Interviewer: The binder covers a surface of helices, strands and loops on a winged helix-turn-helix transcriptional regulator from the TACK group.

The target sequence, possibly one domain of the protein, is: MPCGRRSTRKEKPVEGGKEGAKLDDLSKKILDTMKKLGKPVKCGDIAKELGVPVQQVTGKMRSLMKSGLVKKGEGGTYTLA

The starting nanobody is: QVQLVESGGGLVQAGGSLRLSCAASRSTITPLVMGWYRQAPGKQRELVADIDILGDTMYADSVKGRFTIARDNAKNTAYLQMNSLKPEDTAVYYCNAEFDDPYIGELWGQGTQVTVSS

This is the structural model for those sequences.
């Protein structure tokens, strides 16, 4: 399976939507990375792990937090809810 | 050395307006996110609004349509316009900034009291 970025073929992420809304690929990768690390992490740490710009992780993290799937930790970290 | 400098709070009648400001002074790094949390006595701190480095905003449901957040990345400053204030908005408002930096992950302001009288 070519893990090349999973791309991405333009699925617009419909974040905002919420209850019943599907998680896009980046959000799933963020949650999986948080499960794997098992500790509070910063968006920059997740961005390094996934090889993506930190601004994209930040945007998804805020959306995940509003959906109740993550919560803000100390020092700019986030944890699974 | 980097500090968040807050201003703009105070006492206002219900239905009034206030504007909060928060600047990340002396920062050479543009914050990833800037925003405000608030805490009323006996309650937990809750997100009010934030705005990320790309300009995307989020608001607590209780303030949507009444509060507007904006940022000026050249000045590392955020602004919260609070309109149609209600007594339930009374709280200490804390500015928060998140950075992509291994040493400074997050900063909090000292807090600004907002009191809305009926």

How are replacements judged?

Designer: Structures and outcomes are computed, not measured, with changes in binding inferred from how a structure predictor scores each variant's interface. Each round modifies the running best and is compared with it. Numbering is sequential, without an antibody scheme.

Interviewer: What do M58T and G105S do?

Designer: M58 in CDR2 lies against target R62 and K66, while G105 in CDR3 grazes target K42, G75 and G76. The pair is inferior by the score, so the starting design stays. T58 hydrogen-bonds to target R62, and S105 meets target K42 and bonds to the G75 backbone. Those bonds may not repay the lost methionine packing.

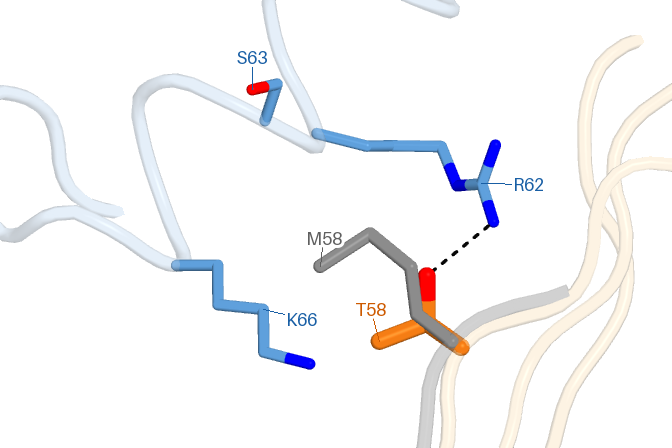
M58T beside target R62, S63 and K66, with the old side chain gray, the new one orange and target residues blue. These views use one predicted model apiece and draw its polar contacts as dashes; the text follows the consensus of the predictions, so the two can differ.

Interviewer: And I53T with D56N, both in CDR2?

Designer: I53 rests on target Q55, and D56 has a backbone hydrogen bond with target R62. This variant is far superior by the score and becomes the running best. T53 only brushes target Q55, while N56 settles against target G59.

Binder D52 trades its salt bridge with target R62 for a hydrogen bond to target T58, which binder L32 also reaches. Target K72 loses binder Y37 but gains a salt bridge with binder D50. Trimming bulk and removing a charge may let the loop reseat, though neither replacement can take sole credit.

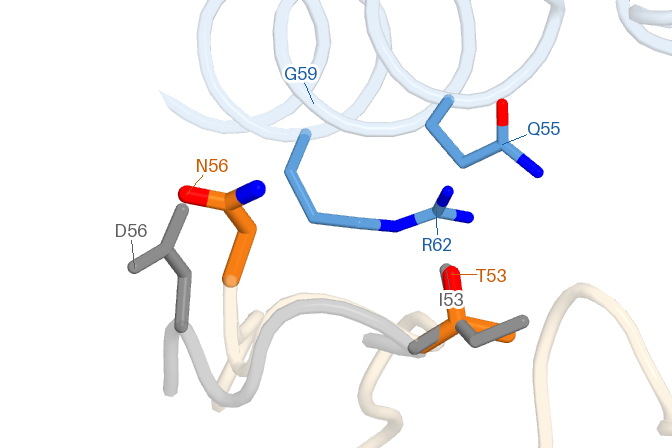
I53T and D56N with target Q55, G59 and R62.

Interviewer: What about T53I with G105S?

Designer: T53 has slight contact with target Q55, as G105 does with the target loops. By the score, the result is far inferior. I53 presses against target Q55 again, and S105 hydrogen-bonds to target K42. The contacts just gained by binder L32, D50 and D52 disappear, suggesting that isoleucine favors the earlier seating.

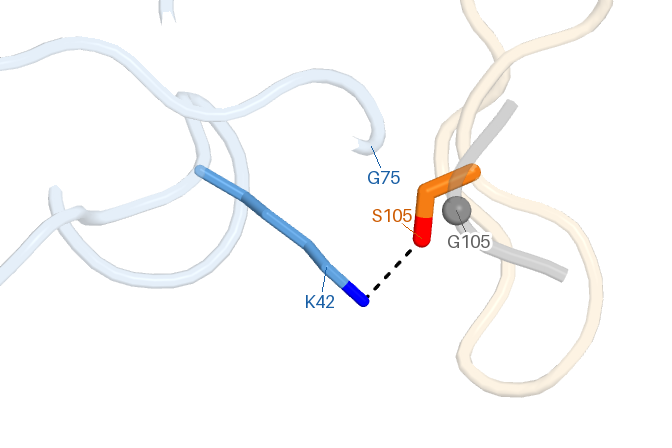
G105S near target K42 and G75.

Interviewer: Suppose G105S comes with N96T?

Designer: N96 in CDR3 skims target K72, and G105 still skims the loops. This combination is superior by the score, and both replacements are carried forward. T96 has no consistent target contact, S105 just reaches target K42, and binder D100 regains target V54. The contacts explain little here, but serine at binder position 105 is evidently acceptable in some settings.

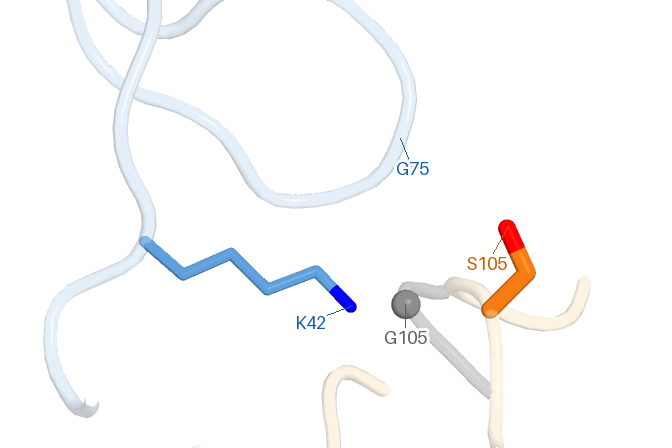
G105S alongside target K42 and G75.

Interviewer: How do T53V and L54P fare?

Designer: T53 lightly touches target Q55, and L54 sits against it. The score is essentially unchanged, so neither replacement is kept. V53 and P54 both lean on target Q55. Valine resembles threonine in size, which hints that bulk matters more than polarity at binder position 53, although the proline could mask an effect.

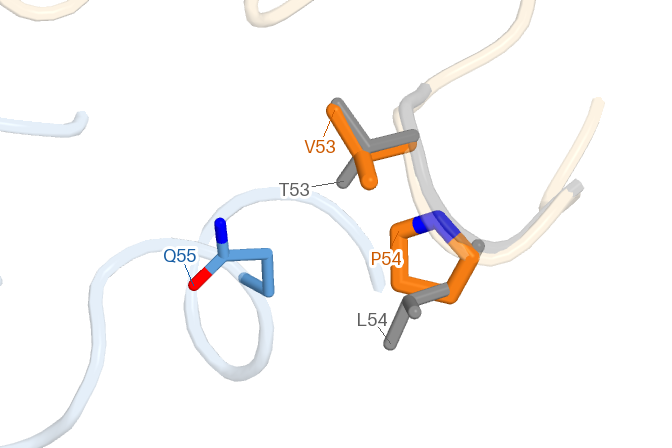
T53V and L54P around target Q55.

Interviewer: What happens with E98M and S105D?

Designer: E98 in CDR3 lies against target G76 and Y78, hydrogen-bonding to the tyrosine, while S105 grazes target K42. The variant comes out far inferior by the score. It cannot be placed reliably, so its contacts are unknown. Methionine lacks glutamate's hydrogen-bonding oxygens, a plausible cost, but the aspartate may contribute.

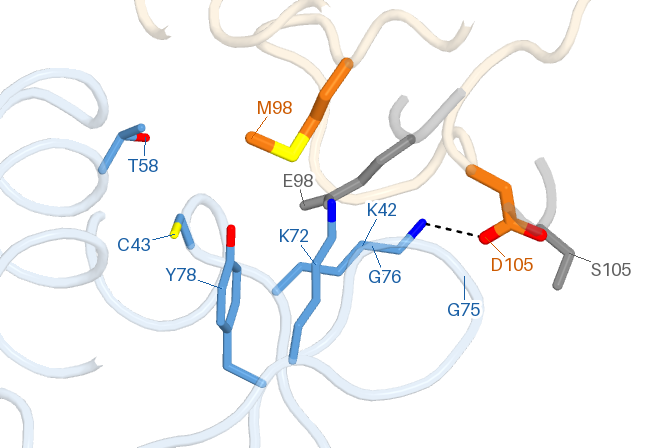
E98M and S105D with target K42, K72, G76 and Y78.

Interviewer: And D50Q with D100S?

Designer: D50 in CDR2 forms salt bridges with target R62 and K72, and D100 in CDR3 rests on target V54. The score rates this pair far inferior, and no dependable pose emerges. Both replacements remove negative charge facing a basic surface, and losing the bridges between the target's helix and strand is a likely cause.

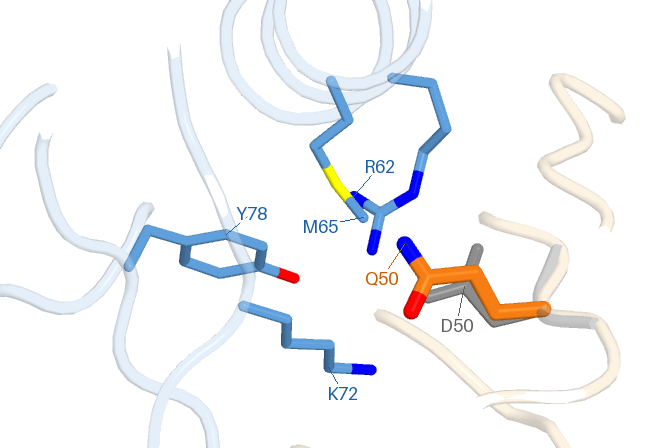
D50Q, overlaid on the earlier pose, near target R62, M65, K72 and Y78.

Interviewer: What comes of N56D and E98P?

Designer: N56 lies against target G59, and E98 bonds to target Y78. This design is far inferior by the score, with an uncertain placement. Proline cannot make glutamate's hydrogen bond and constrains the backbone, while aspartate restores a charge near the acids of CDR2. Either could be responsible.

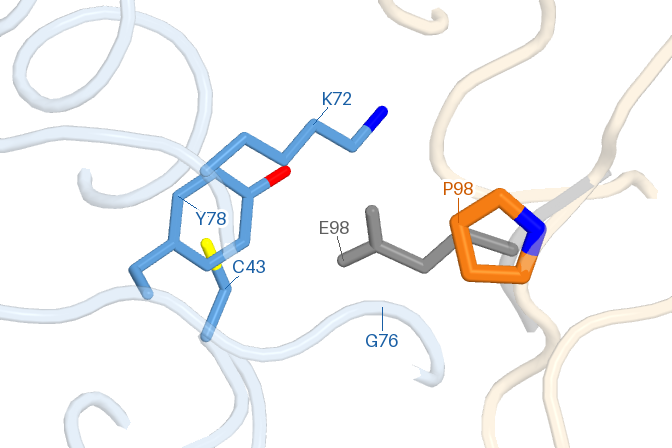
E98P, laid onto the earlier pose, with target C43, K72, G76 and Y78.

Interviewer: How about M58W with E98Y?

Designer: M58 now nestles against target M65 and K66, and E98 against target G76 and Y78. Together the replacements are far inferior by the score. The prediction settles on no trustworthy arrangement, so I can only suggest that rigid aromatic rings fit poorly where slimmer, flexible side chains sit.

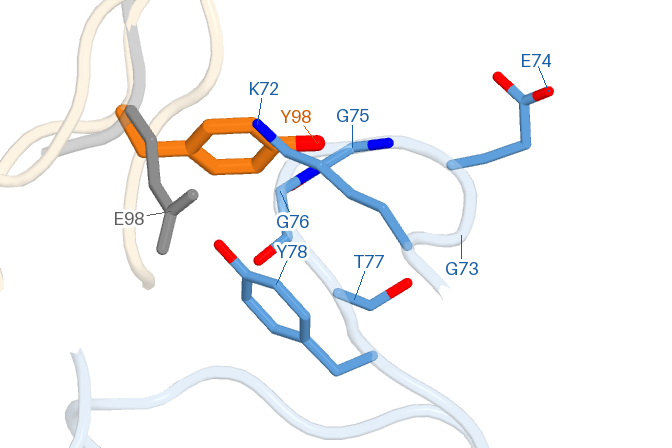
E98Y, superposed on the earlier pose, beside target K72 through Y78.

Interviewer: What do I104L and E106G do in CDR3?

Designer: I104 has a backbone hydrogen bond with target K42. E106 forms a salt bridge with target K72, covers G75 and G76, and bonds to the G76 backbone. By the score, the variant is far inferior, and its pose is unresolved. Leucine could preserve a backbone bond, so suspicion falls on glycine, which removes the whole acidic side chain.

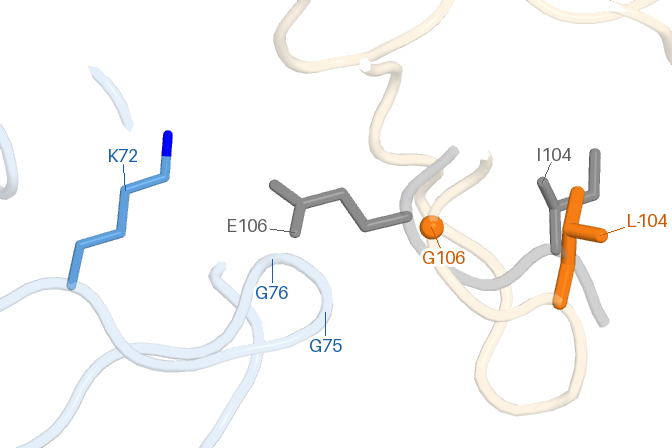
I104L and E106G with target K72, G75 and G76.

Interviewer: And D100K with I104Y?

Designer: D100 touches target V54, and I104 has its backbone bond to target K42. The pair is inferior by the score. K100 and Y104 preserve those contacts, and binder P102 adds a backbone bond to target K42, so the contacts do not explain the decline. Placing a positive charge near a lysine-rich target may be unfavorable.

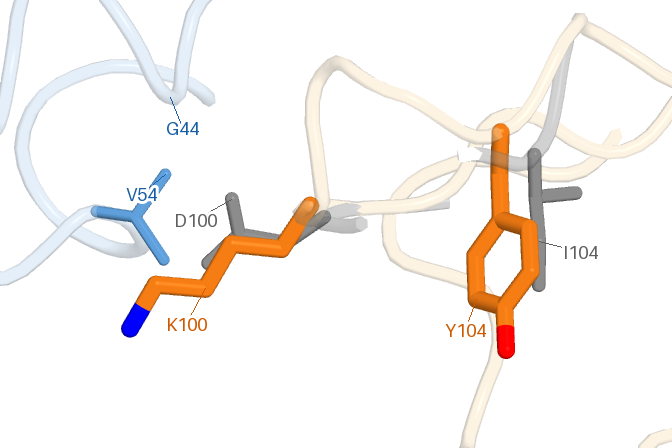
D100K and I104Y near target G44 and V54.

Interviewer: Where do V33I and M58D lead?

Designer: V33 in CDR1 leans on target R62, and M58 on target M65 and K66. The result is far inferior by the score, without a credible pose. Aspartate might seem suited to the lysine, but it gives up nonpolar contact with the methionine. Isoleucine could also crowd the arginine.

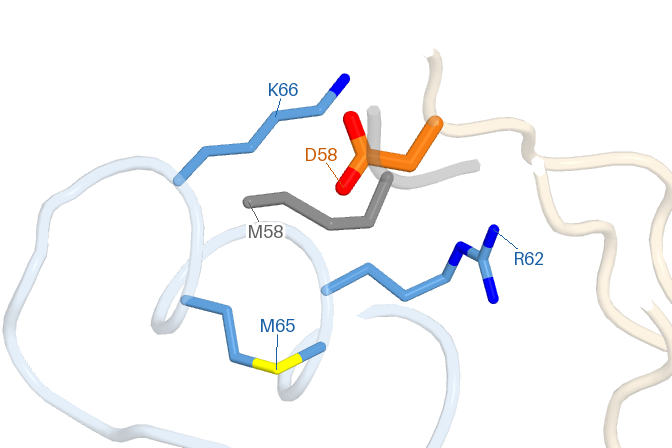
M58D beside target R62, M65 and K66.

Interviewer: What about N56L with E106D?

Designer: N56 meets target G59, while E106 links target K72 to the G76 backbone. The score puts this variant far below the running best, and its contacts cannot be assigned. Aspartate keeps the charge but may be too short to reach both partners. Leucine, meanwhile, may fit less well than a polar amide against the helix.

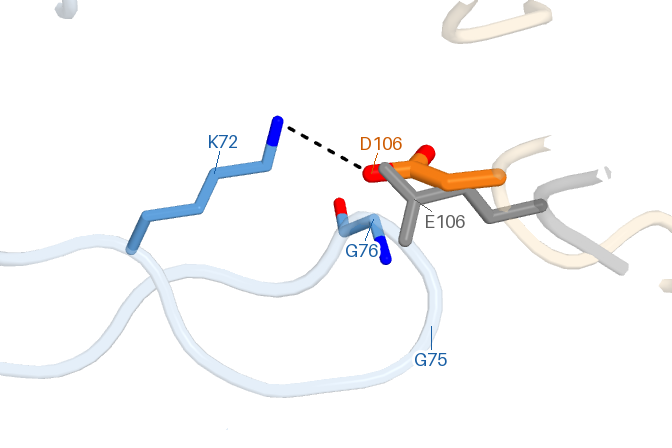
E106D facing target K72, G75 and G76.

Interviewer: How does D52T with E106Y compare?

Designer: D52 hydrogen-bonds to target T58 and the G59 backbone, and E106 holds target K72 and the glycine loop. This pair is far inferior by the score. T52 rests against target T58 and R62, Y106 lies on target G75 and G76, and binder V33 gains target T58. Both sites keep packing but lose their polar bonds, suggesting that filling the space is not enough.

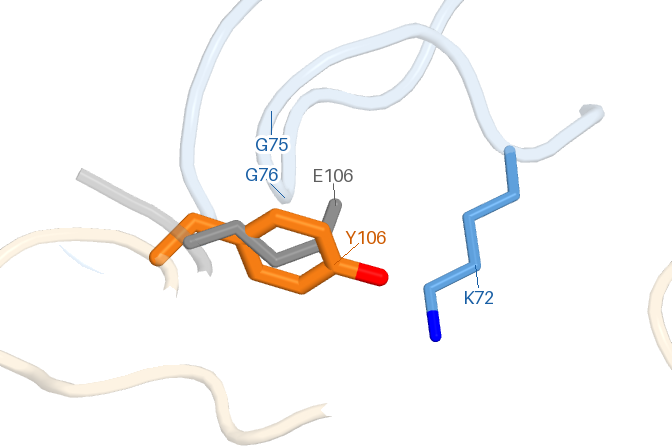
E106Y next to target K72, G75 and G76.

Interviewer: And V33S with L54F?

Designer: V33 contacts target R62, and L54 contacts target Q55. By the score, the combination is far inferior, and no reliable complex is predicted. Serine offers the arginine's stem less nonpolar surface, while phenylalanine may be too bulky beside the glutamine. Their effects cannot be separated.

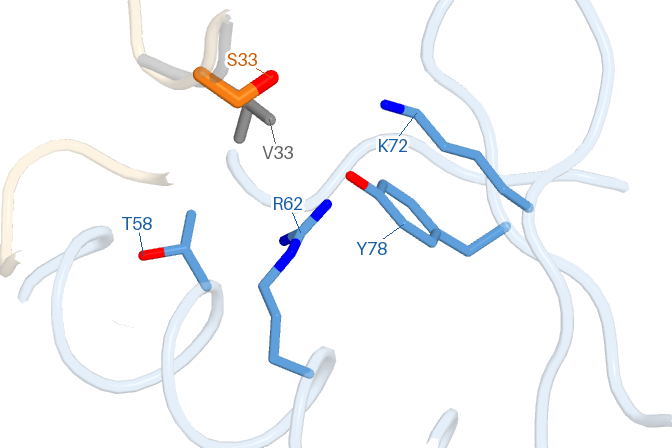
V33S, overlaid on the earlier pose, among target T58, R62, K72 and Y78.

Interviewer: What happens with E98Y and I104V?

Designer: E98 bonds to target Y78, and I104 has a backbone bond with target K42. The variant is far inferior by the score, and its position is uncertain. Methionine, proline and tyrosine at binder position 98 all accompany large declines, which points to a need for glutamate, although each comes with another replacement.

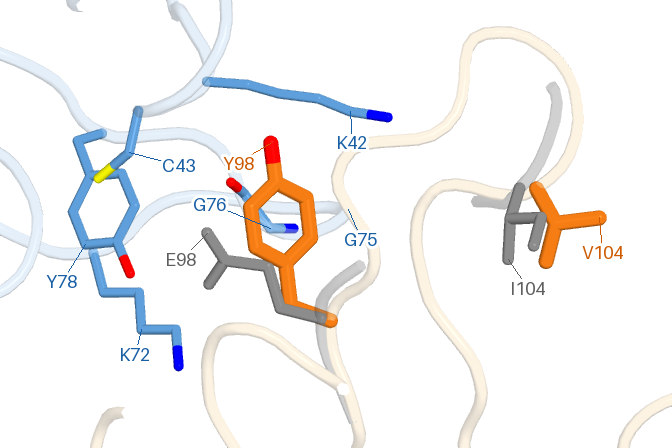
E98Y and I104V, laid onto the earlier pose, with target K42, K72, G76 and Y78.

Interviewer: Which design is best overall?

Designer: The round four design, carrying I53T, D56N, N96T and G105S. It is far superior to the start by the score, and its interface is predicted with confidence.

Its sequence is: QVQLVESGGGLVQAGGSLRLSCAASRSTITPLVMGWYRQAPGKQRELVADIDTLGNTMYADSVKGRFTIARDNAKNTAYLQMNSLKPEDTAVYYCTAEFDDPYISELWGQGTQVTVSS

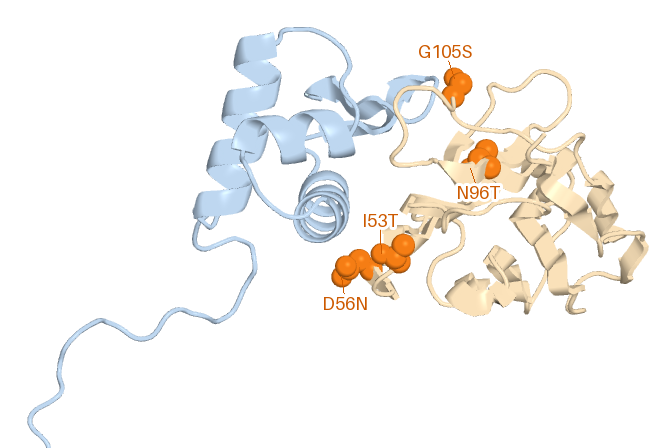
The final complex, with the target pale blue, the binder pale orange and side chains that differ from the start as orange spheres.

Interviewer: What does this target want from a binder?

Designer: The predictions favor well-placed acids: binder D50 between target R62 and K72, D52 at target T58 and G59, E98 at target Y78, and E106 spanning target K72 and the G76 backbone. Around them, they favor moderate nonpolar side chains, with binder L32 on target V54 and T58, V33 on target R62, and M58 on target M65 and K66. In CDR2, they prefer a compact residue at 53 together with a neutral asparagine at 56.

Because the replacements come in pairs, each individual preference is an inference. Still, the predictions argue against removing or shortening those acids, introducing aromatic rings at the contact sites, or exchanging the nonpolar residues at binder 33 and 58 for small polar ones.